Designing a minibinder against a DUF3848 domain-containing protein

The target was a DUF3848 domain-containing protein from Eubacteriales, and the site chosen on it posed a mixed chemical problem. Leu25, Val26, Ile33, Leu34, Ala37 and Ala41 of the target offered a greasy surface that a binder could cover. Around it stood aromatic residues (Tyr38, Tyr40, Trp52, Trp77) and a good many acids (Glu31, Glu44, Asp45, Glu81). A binder therefore had to bury oily side chains in the right places while meeting a strongly negative rim. All structures and outcomes described here were computed, not measured, and the predicted effects on binding may be wrong.

Target sequence: MDTKELNEKLLKQMRDEQDHYREWLVSLSPEDILHHAYEYAVREDILASLGWMDLEDNLAQTLLDCDKPLQDIYDRWENLETSYMEIIWDTIQQQAKDAEKLKENDEMTM

The starting design was a 72-residue minibinder that met the target with two helices. On its first helix, Leu7, Leu10, Met11 and Val14 lay against the target's Pro30, Glu31, Leu34, His35 and Ala37, while Arg6 and Arg21 formed salt bridges with target Glu31 and Asp45. On its second helix, Ile60, Ile64, Met67 and Val68 covered more of the greasy surface, and Arg56, Arg59 and Glu63 made polar contacts. Each mutant below was compared with the running best, which it replaced only if it was predicted to bind better.

Starting design: SSEEERLERLMEEVEAALKERMERKAPVAVELLKESNPDMSEEEAKELAETYFKERFERIVKEIRQMVEASQ

Predicted complex (target, then binder):
């Protein structure tokens, strides 16, 4: 199976996973559906990205062997997004502290 | 009606969050379009990205509303 065929198979499997997720969502109350709406949208973005680009064969095969690769990718993205915002905040604080220290040193060196 | 009002407010919050997400992703999409299409101008890439995300936003919101309606 060539790279294109392998990735098309992966995308189909992940689309099927999203369809099952949608079926599960419809079984929930309206409020609960809306609480999952952001995840639904991110999952659609993951699928769209895989439609634009092909993975290397070993990576695509690895995901094909997973039970719920779309959910696994979303879970990692959610953890990364949380960590990313913490890293940004820490970076802002550190840059502000470094700038403050540099400013204090300039004032002390008369 | 009270429940309807609460659900509509929640839906509006969802739409706002999704719109913000679209706006954050637009610069990334512009870079990907330029990388994949070297002859494409910055302005062409922005137009395509904005159109793409606007259409996706509208479709996803429609699907969410349809799921909410189907669950009742």
């Amino acid at each position: 199976m060539d790279t294109k065929e392998l990735n098309e198979k992966l995308l189909k499997q992940m689309r099927d996973e999203q369809d099952h997720y949608r079926e599960w969502l419809v079984s929930l109350s309206p409020e609960d559906i809306l609480h999952h709406a952001y995840e639904y949208a991110v999952r659609e973005d993951i699928l769209a990205s895989l439609g634009w680009m092909d993975l290397e064969d070993n990576l695509a095969q690895t995901l094909l062997d997973c039970d719920k690769p779309l959910q696994d990718i979303y879970d990692r993205w959610e953890n990364l997004e949380t960590s990313y915002m913490e890293i940004i905040w820490d970076t802002i604080q550190q840059q502000a502290k470094d700038a403050e220290k540099l400013k204090e040193n300039d004032e002390m060196t008369m | 009606s009270s429940e309807e009002e609460r659900l509509e407010r929640l839906m509006e919050e969802v739409e706002a969050a999704l719109k913000e997400r679209m706006e954050r992703k637009a610069p990334v999409a512009v870079e990907l379009l330029k990388e994949s299409n070297p002859d494409m101008s910055e302005e062409e890439a922005k137009e395509l990205a904005e159109t793409y995300f606007k259409e996706r936003f509208e479709r996803i919101v429609k699907e969410i509303r349809q799921m909410v309606e189907a669950s009742q």

The first mutant combined Glu3 to Arg with Arg21 to His, both on the binder's first helix. Its predicted target affinity versus the running best was similar, so the starting design stayed in place. Glu3 had touched nothing on the target steadily, whereas Arg21 had held a salt bridge with target Asp45. The mutant's modelled placement was too uncertain to show what replaced that contact, and the contacts do not explain the even result.

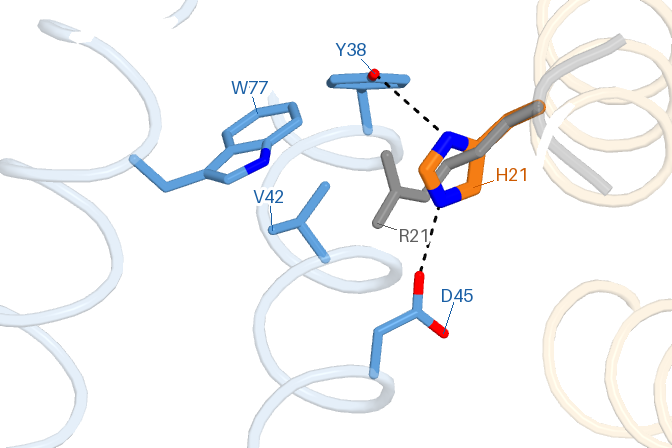
Close-up of the binder edit Arg21 to His, with the old side chain in gray, the new one in orange and target residues Tyr38, Val42, Asp45 and Trp77 in blue. Dashes in these pictures mark polar contacts in a single prediction; the discussion ignores those that don't recur across predictions.

The next mutant paired Leu10 to Ser, on the first helix, with Gln72 to Glu, at the binder's C-terminal end. Under these edits, binding to the target was predicted to be worse, and the running best was kept. Leu10 had rested on target Glu31, Leu34 and His35, and Gln72 on target Pro30. No reliable pose came out for the mutant. Serine is small and polar, so a loss of greasy cover over Leu34 may have contributed, but the pair cannot be separated.

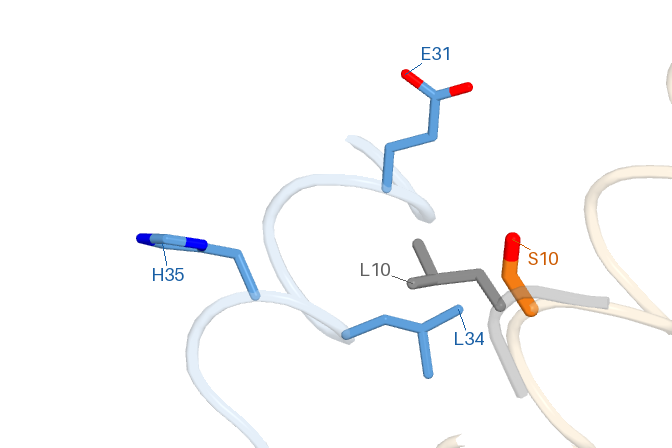
Close-up of the binder edit Leu10 to Ser, with target residues Glu31, Leu34 and His35.

Another mutant carried Arg24 to Glu on the first helix and Arg56 to His on the second. Scored against the running best, its predicted binding was judged worse, and it was dropped. Arg56 had made a hydrogen bond to the backbone of target Glu44 and a salt bridge with target Asp45; Arg24 had no steady contact. The new pose was not trustworthy. The two edits together removed positive charge and added a negative one opposite an acidic stretch of target, which probably did not help.

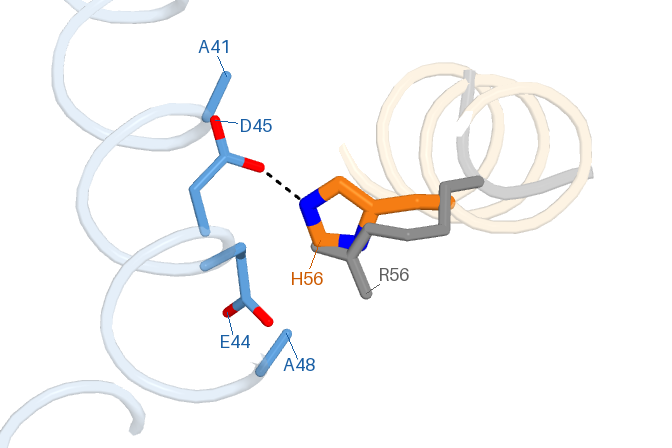
Close-up of the binder edit Arg56 to His, with target residues Ala41, Glu44, Asp45 and Ala48.

Leu10 to Gln was then tried alone. This mutant was predicted to show weaker binding than the running best, which was left unchanged. Leu10 had been packed against target Glu31, Leu34 and His35, and the model could not place the glutamine with confidence. Glutamine is about as long as leucine but polar, so the likely cost was the loss of a greasy side chain where the target's Leu34 needed one.

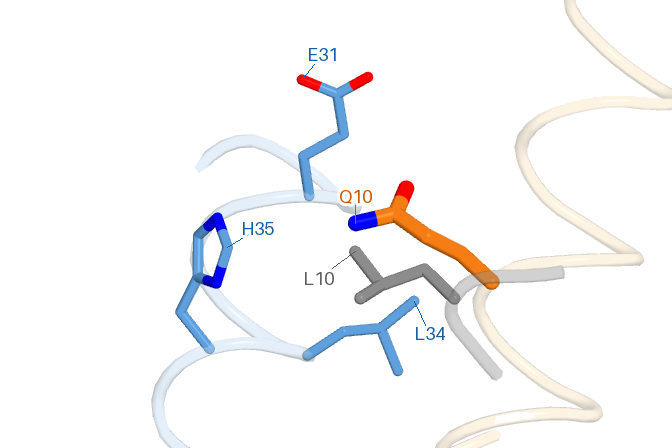
Close-up of the binder edit Leu10 to Gln, with target residues Glu31, Leu34 and His35.

The following mutant joined Val14 to Met and Arg21 to Val, both on the first helix. Modeling suggested that, upon these edits, the binder lost affinity for the target, and the running best stood. Val14 had sat against target Leu34 and Ala37, and Arg21 had been paired with target Asp45. Valine cannot form a salt bridge, which may have counted. With no dependable pose and two edits at once, the share of each remained unknown.

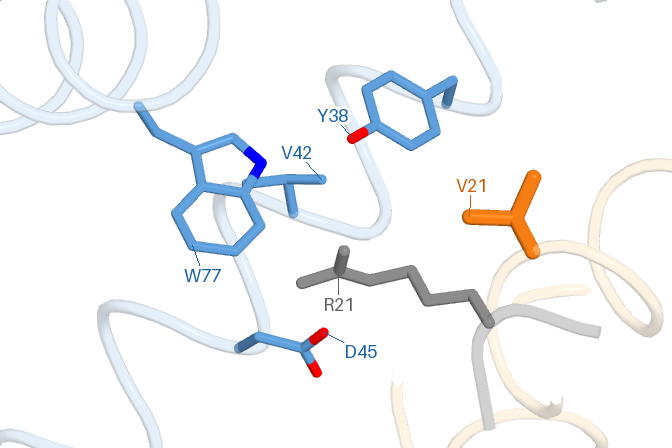
Close-up of the binder edit Arg21 to Val, with target residues Tyr38, Val42, Asp45 and Trp77.

Arg21 to Tyr came next, as a single edit. The change was predicted to help binding, and this mutant became the running best. The salt bridge from Arg21 to target Asp45 disappeared, and the new tyrosine lay against target Tyr38 and Val42 instead. Elsewhere, binder Val14 lost its contact with target Ala37. A plausible reading is that the aromatic ring suited these neighbors well enough to repay the lost charge pair.

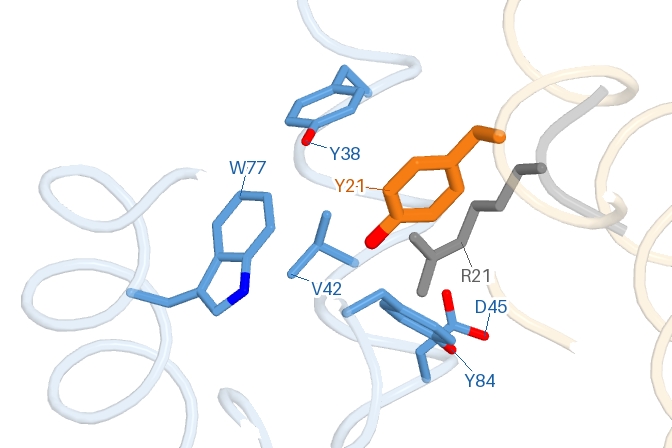
Close-up of the binder edit Arg21 to Tyr, with target residues Tyr38, Val42, Asp45, Trp77 and Tyr84.

On that background, a mutant combined Glu3 to Arg with Gln72 to Leu. Its predicted target affinity versus the running best was far lower, so neither edit was carried forward. Glu3 had been free of steady contact, and Gln72 had rested on target Pro30. The mutant had no reliable pose. Losing one contact at the end of the chain seems too little to account for so large a drop, and the contacts leave it unexplained.

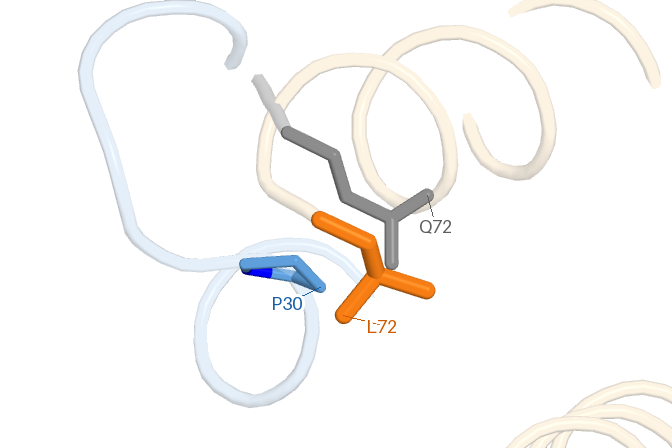
Close-up of the binder edit Gln72 to Leu, with the mutant laid onto the earlier design's pose and target residue Pro30 shown.

The next pair was Leu32 to Glu, near the end of the first helix, and Ser71 to Ala, near the end of the second. Under these edits, binding to the target was predicted to be better, and the mutant became the running best. Leu32 had only grazed target Met53, and Glu32 made no steady contact. Ala71 now settled against target Pro30, where Ser71 had made only faint contacts. Other contacts appeared too: Val14 with target Ala37, Leu18 with target Tyr38, and Lys25 in a salt bridge with target Asp45. Swapping a polar serine for a greasy alanine beside proline may have helped, but the credit cannot be divided.

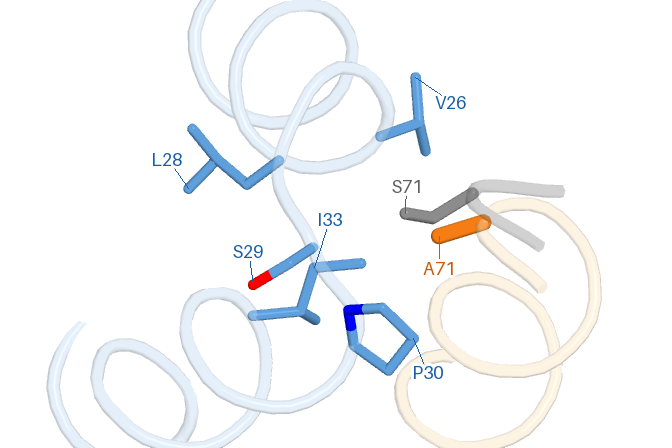
Close-up of the binder edit Ser71 to Ala, with target residues Val26, Leu28, Ser29, Pro30 and Ile33.

Leu7 to Ile, on the first helix, was then scored against the running best. Its predicted binding was judged equivalent, and the edit was not kept. Both side chains lay against target Pro30 and Glu31. Leucine and isoleucine are similarly greasy and the same size, which fits the even result.

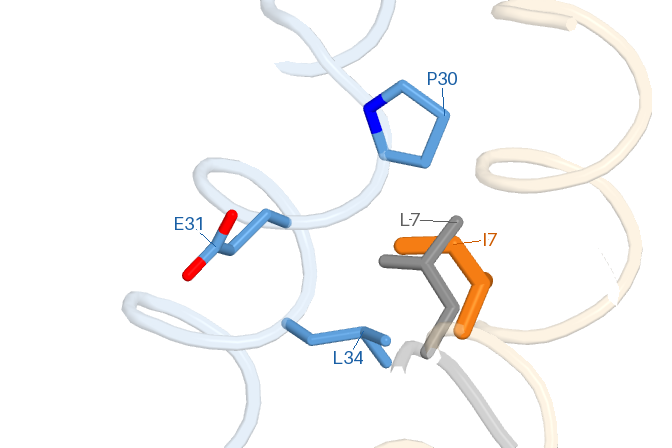
Close-up of the binder edit Leu7 to Ile, with target residues Pro30, Glu31 and Leu34.

A mutant with Ala17 to Arg and Lys25 to Leu, again on the first helix, followed. It was predicted to show stronger binding than the running best, and it took over that place. Ala17 had made no steady contact, while Arg17 lay along target Tyr38 and formed a salt bridge with target Glu81. Lys25 had been salt-bridged to target Asp45, and Leu25 of the binder kept only a slight touch there. The new charge pair may have outweighed the lost one, although the edits were not tested apart.

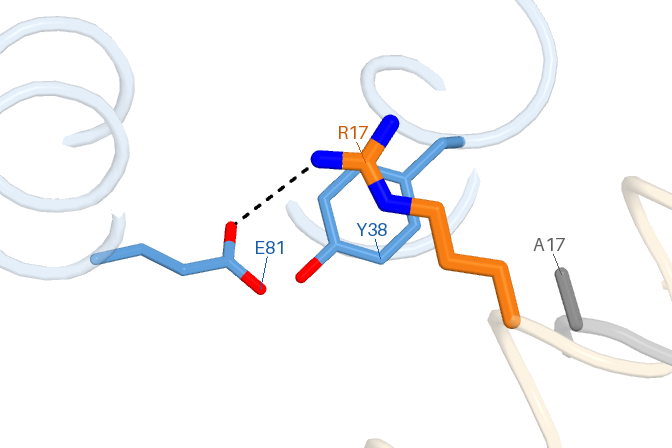
Close-up of the binder edit Ala17 to Arg, with target residues Tyr38 and Glu81.

The next mutant introduced two lysines, Tyr21 to Lys on the first helix and Glu63 to Lys on the second. Modeling suggested that, upon these edits, the binder retained its affinity for the target, and the running best did not change. Tyr21 by now packed against target Tyr38, Val42, Asp45 and Trp77 and hydrogen-bonded to Asp45. Lys21 kept most of that packing and formed a salt bridge with Asp45. Lys63 gave up a hydrogen bond to target Tyr40 but still lay against it, leaving the awkward closeness to target Glu44 for one to target Arg22. These gains and losses plausibly canceled.

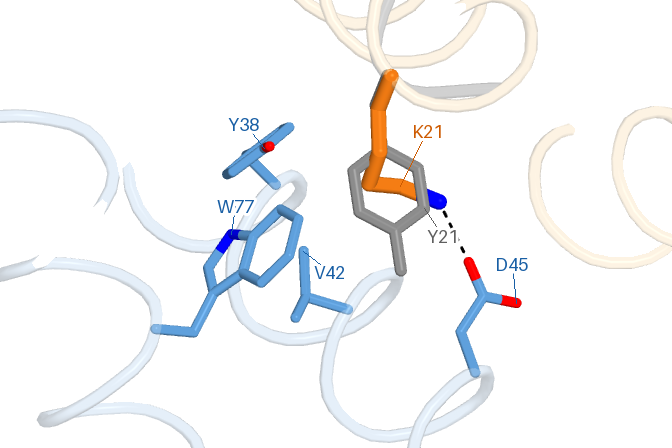
Close-up of the binder edit Tyr21 to Lys, with target residues Tyr38, Val42, Asp45 and Trp77.

Glu3 to Arg, seen earlier only in pairs, was now made alone. The change was predicted to help binding, and the mutant became the running best. Glu3 had no steady contact, whereas Arg3 packed on target Pro30 and formed a salt bridge with target Glu31; binder Ile64 also gained contact with target Tyr40. Replacing a negative charge with a positive one near an acid is a likely reason.

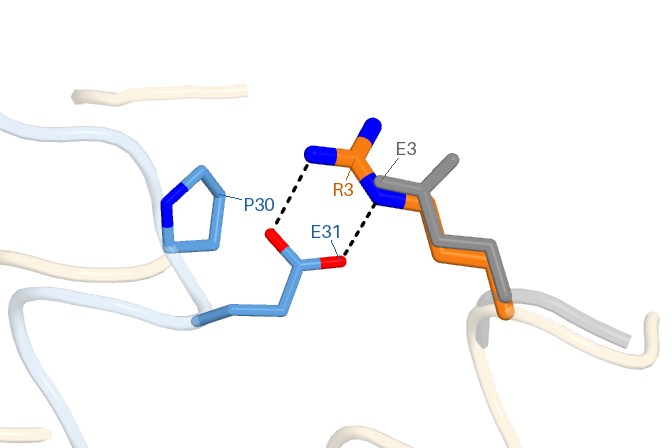
Close-up of the binder edit Glu3 to Arg, with target residues Pro30 and Glu31.

Glu63 to Leu, on the second helix, was the next single edit. Predicted target affinity versus the running best was far lower, and the edit was rejected. The hydrogen bond from Glu63 to target Tyr40 was gone, and Leu63 lay on target Ala41 instead. The whole modelled pose shifted: Ile60 lost target Tyr40 and Glu44, and Arg56 lost target Ala48, though Val14 gained target Leu34. Leucine cannot form the side-chain hydrogen bond that Glu63 had made, which probably mattered.

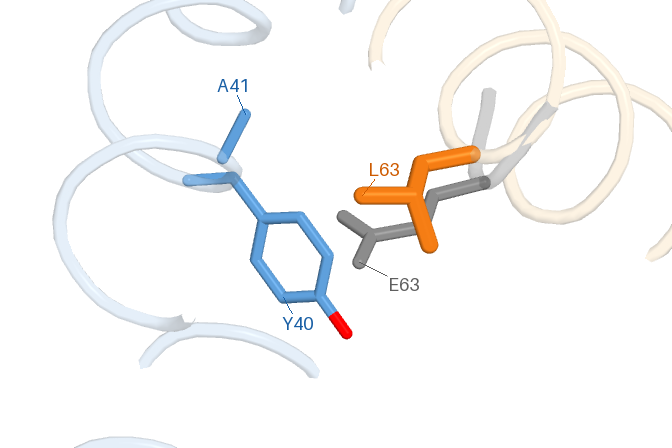
Close-up of the binder edit Glu63 to Leu, with the old binder laid onto the new pose and target residues Tyr40 and Ala41 shown.

Then came Tyr21 to His. Under this edit, binding to the target was predicted to be worse, and Tyr21 was retained. His21 hydrogen-bonded to target Tyr38 and Asp45 and still packed on Tyr38 and Trp77, but it no longer covered Val42. On the second helix, Arg56 lost target Ala48, and Ile60 lost target Tyr40 and Glu44. Histidine's smaller, more polar ring probably gave less greasy cover.

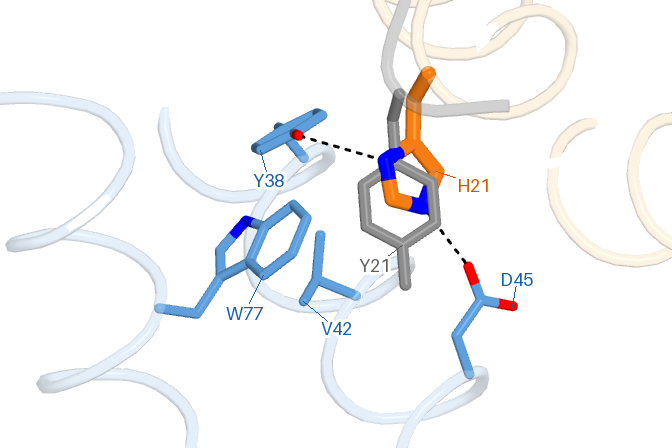
Close-up of the binder edit Tyr21 to His, with target residues Tyr38, Val42, Asp45 and Trp77.

A further mutant combined Arg6 to Asn on the first helix with Ile60 to Trp on the second. Scored against the running best, its predicted binding was judged better, and it became the running best. Arg6 had been salt-bridged to target Glu31, which Asn6 scarcely reached. Ile60 had packed on target Tyr40, Ala41 and Glu44, while Trp60 packed on Ala41 and Asp45. Val14 gained target Leu34 and Arg24 gained target Tyr84, but Arg56 lost Ala48 and Ile64 lost Tyr40. Tryptophan's large aromatic surface may have helped, though the pair was never split.

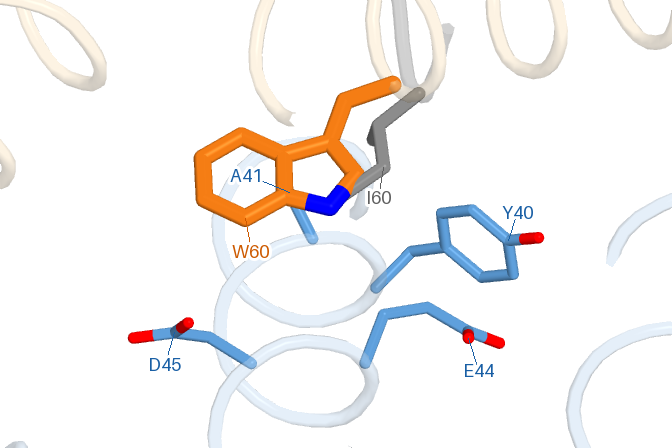
Close-up of the binder edit Ile60 to Trp, with target residues Tyr40, Ala41, Glu44 and Asp45.

Leu10 to Val returned to a position already tested. This mutant was predicted to show far weaker binding than the running best, and leucine stayed. Leu10 had packed on target Glu31 and Leu34; the valine mutant gave no dependable pose. Valine is greasy but shorter, so it may not have filled the same space.

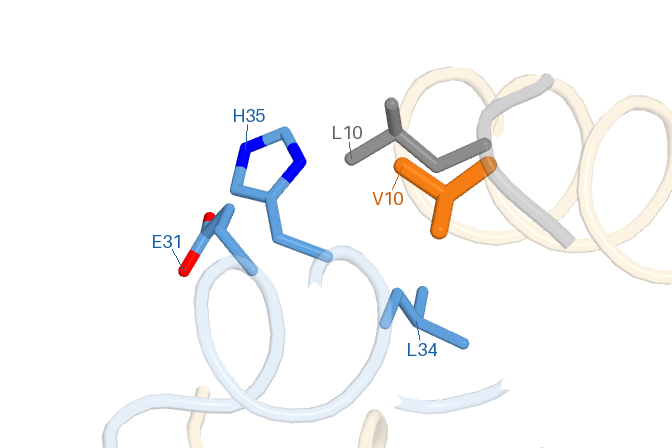
Close-up of the binder edit Leu10 to Val, with the mutant laid onto the earlier design's pose and target residues Glu31, Leu34 and His35 shown.

Glu35 to Lys was made near the end of the first helix. Modeling suggested that, upon this edit, the binder retained its affinity for the target, and the running best was unchanged. Neither side chain made steady contact with the target, so reversing the charge had little to act on. Arg24 lost its packing on target Tyr84, with no visible effect on the predicted outcome.

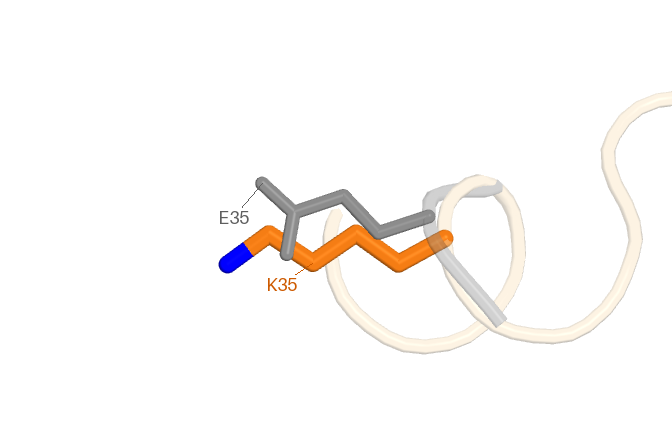
Close-up of the binder edit Glu35 to Lys, where no target residue is close enough to be drawn.

The next mutant paired Lys19 to Val, on the first helix, with Asp39 to Gly, in the loop between the helices. The change was predicted to be neutral for binding, and neither edit was adopted. None of the four side chains involved touched the target steadily, which fits the result. Arg24 again lost target Tyr84 without apparent cost.

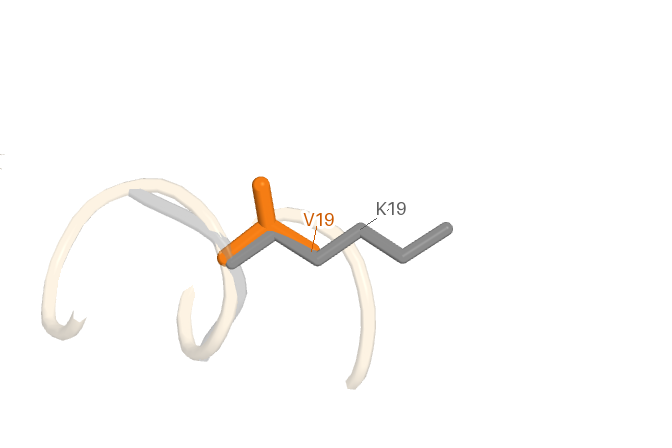
Close-up of the binder edit Lys19 to Val, where no target residue is close enough to be drawn.

The overall best was therefore the mutant that brought in Asn6 and Trp60, on top of Arg3, Arg17, Tyr21, Leu25, Glu32 and Ala71 from earlier rounds. It was predicted to bind far better than the starting design, with a confidently modelled interface.

Final design: SSREENLERLMEEVEARLKEYMERLAPVAVEELKESNPDMSEEEAKELAETYFKERFERWVKEIRQMVEAAQ

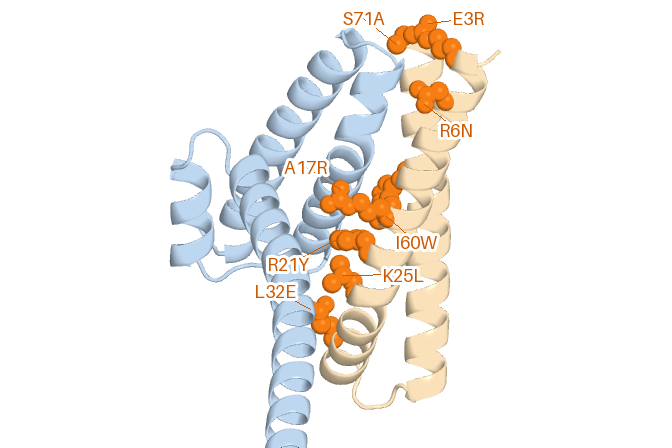
The whole final complex, with the target in pale blue, the binder in pale orange and the side chains that differ from the starting design as orange spheres.

Taken together, the predictions favor a binder that covers the target's greasy strip and places positive charge beside its acids. Position 10 of the binder was the least forgiving: leucine over target Glu31 and Leu34 was favored, and valine and glutamine each lost alone, as did serine in a pair. Position 7 accepted leucine or isoleucine against target Pro30.

Position 21 favored a side chain that packs on target Tyr38 and Val42 while reaching Asp45. Tyrosine did this; lysine held level, though only alongside Glu63 to Lys, and histidine fell short of tyrosine. Position 63 favored a polar side chain near target Tyr40. Glutamate served well, lysine was tolerated in that same pair, and leucine was strongly disfavored.

Arginine at position 3, beside target Glu31, had the clearest support among the added charges. Arginine at 17, facing target Glu81, tryptophan at 60 and alanine at 71 all arrived in winning pairs, so their individual worth is less certain. The salt bridges of Arg6 and Lys25 were given up within winning pairs, which suggests that not every charge pair is essential. Arg56 and Gln72 are best left alone, since edits there appeared only in losing pairs. Positions 19, 35 and 39, away from the target, seem free to serve other needs.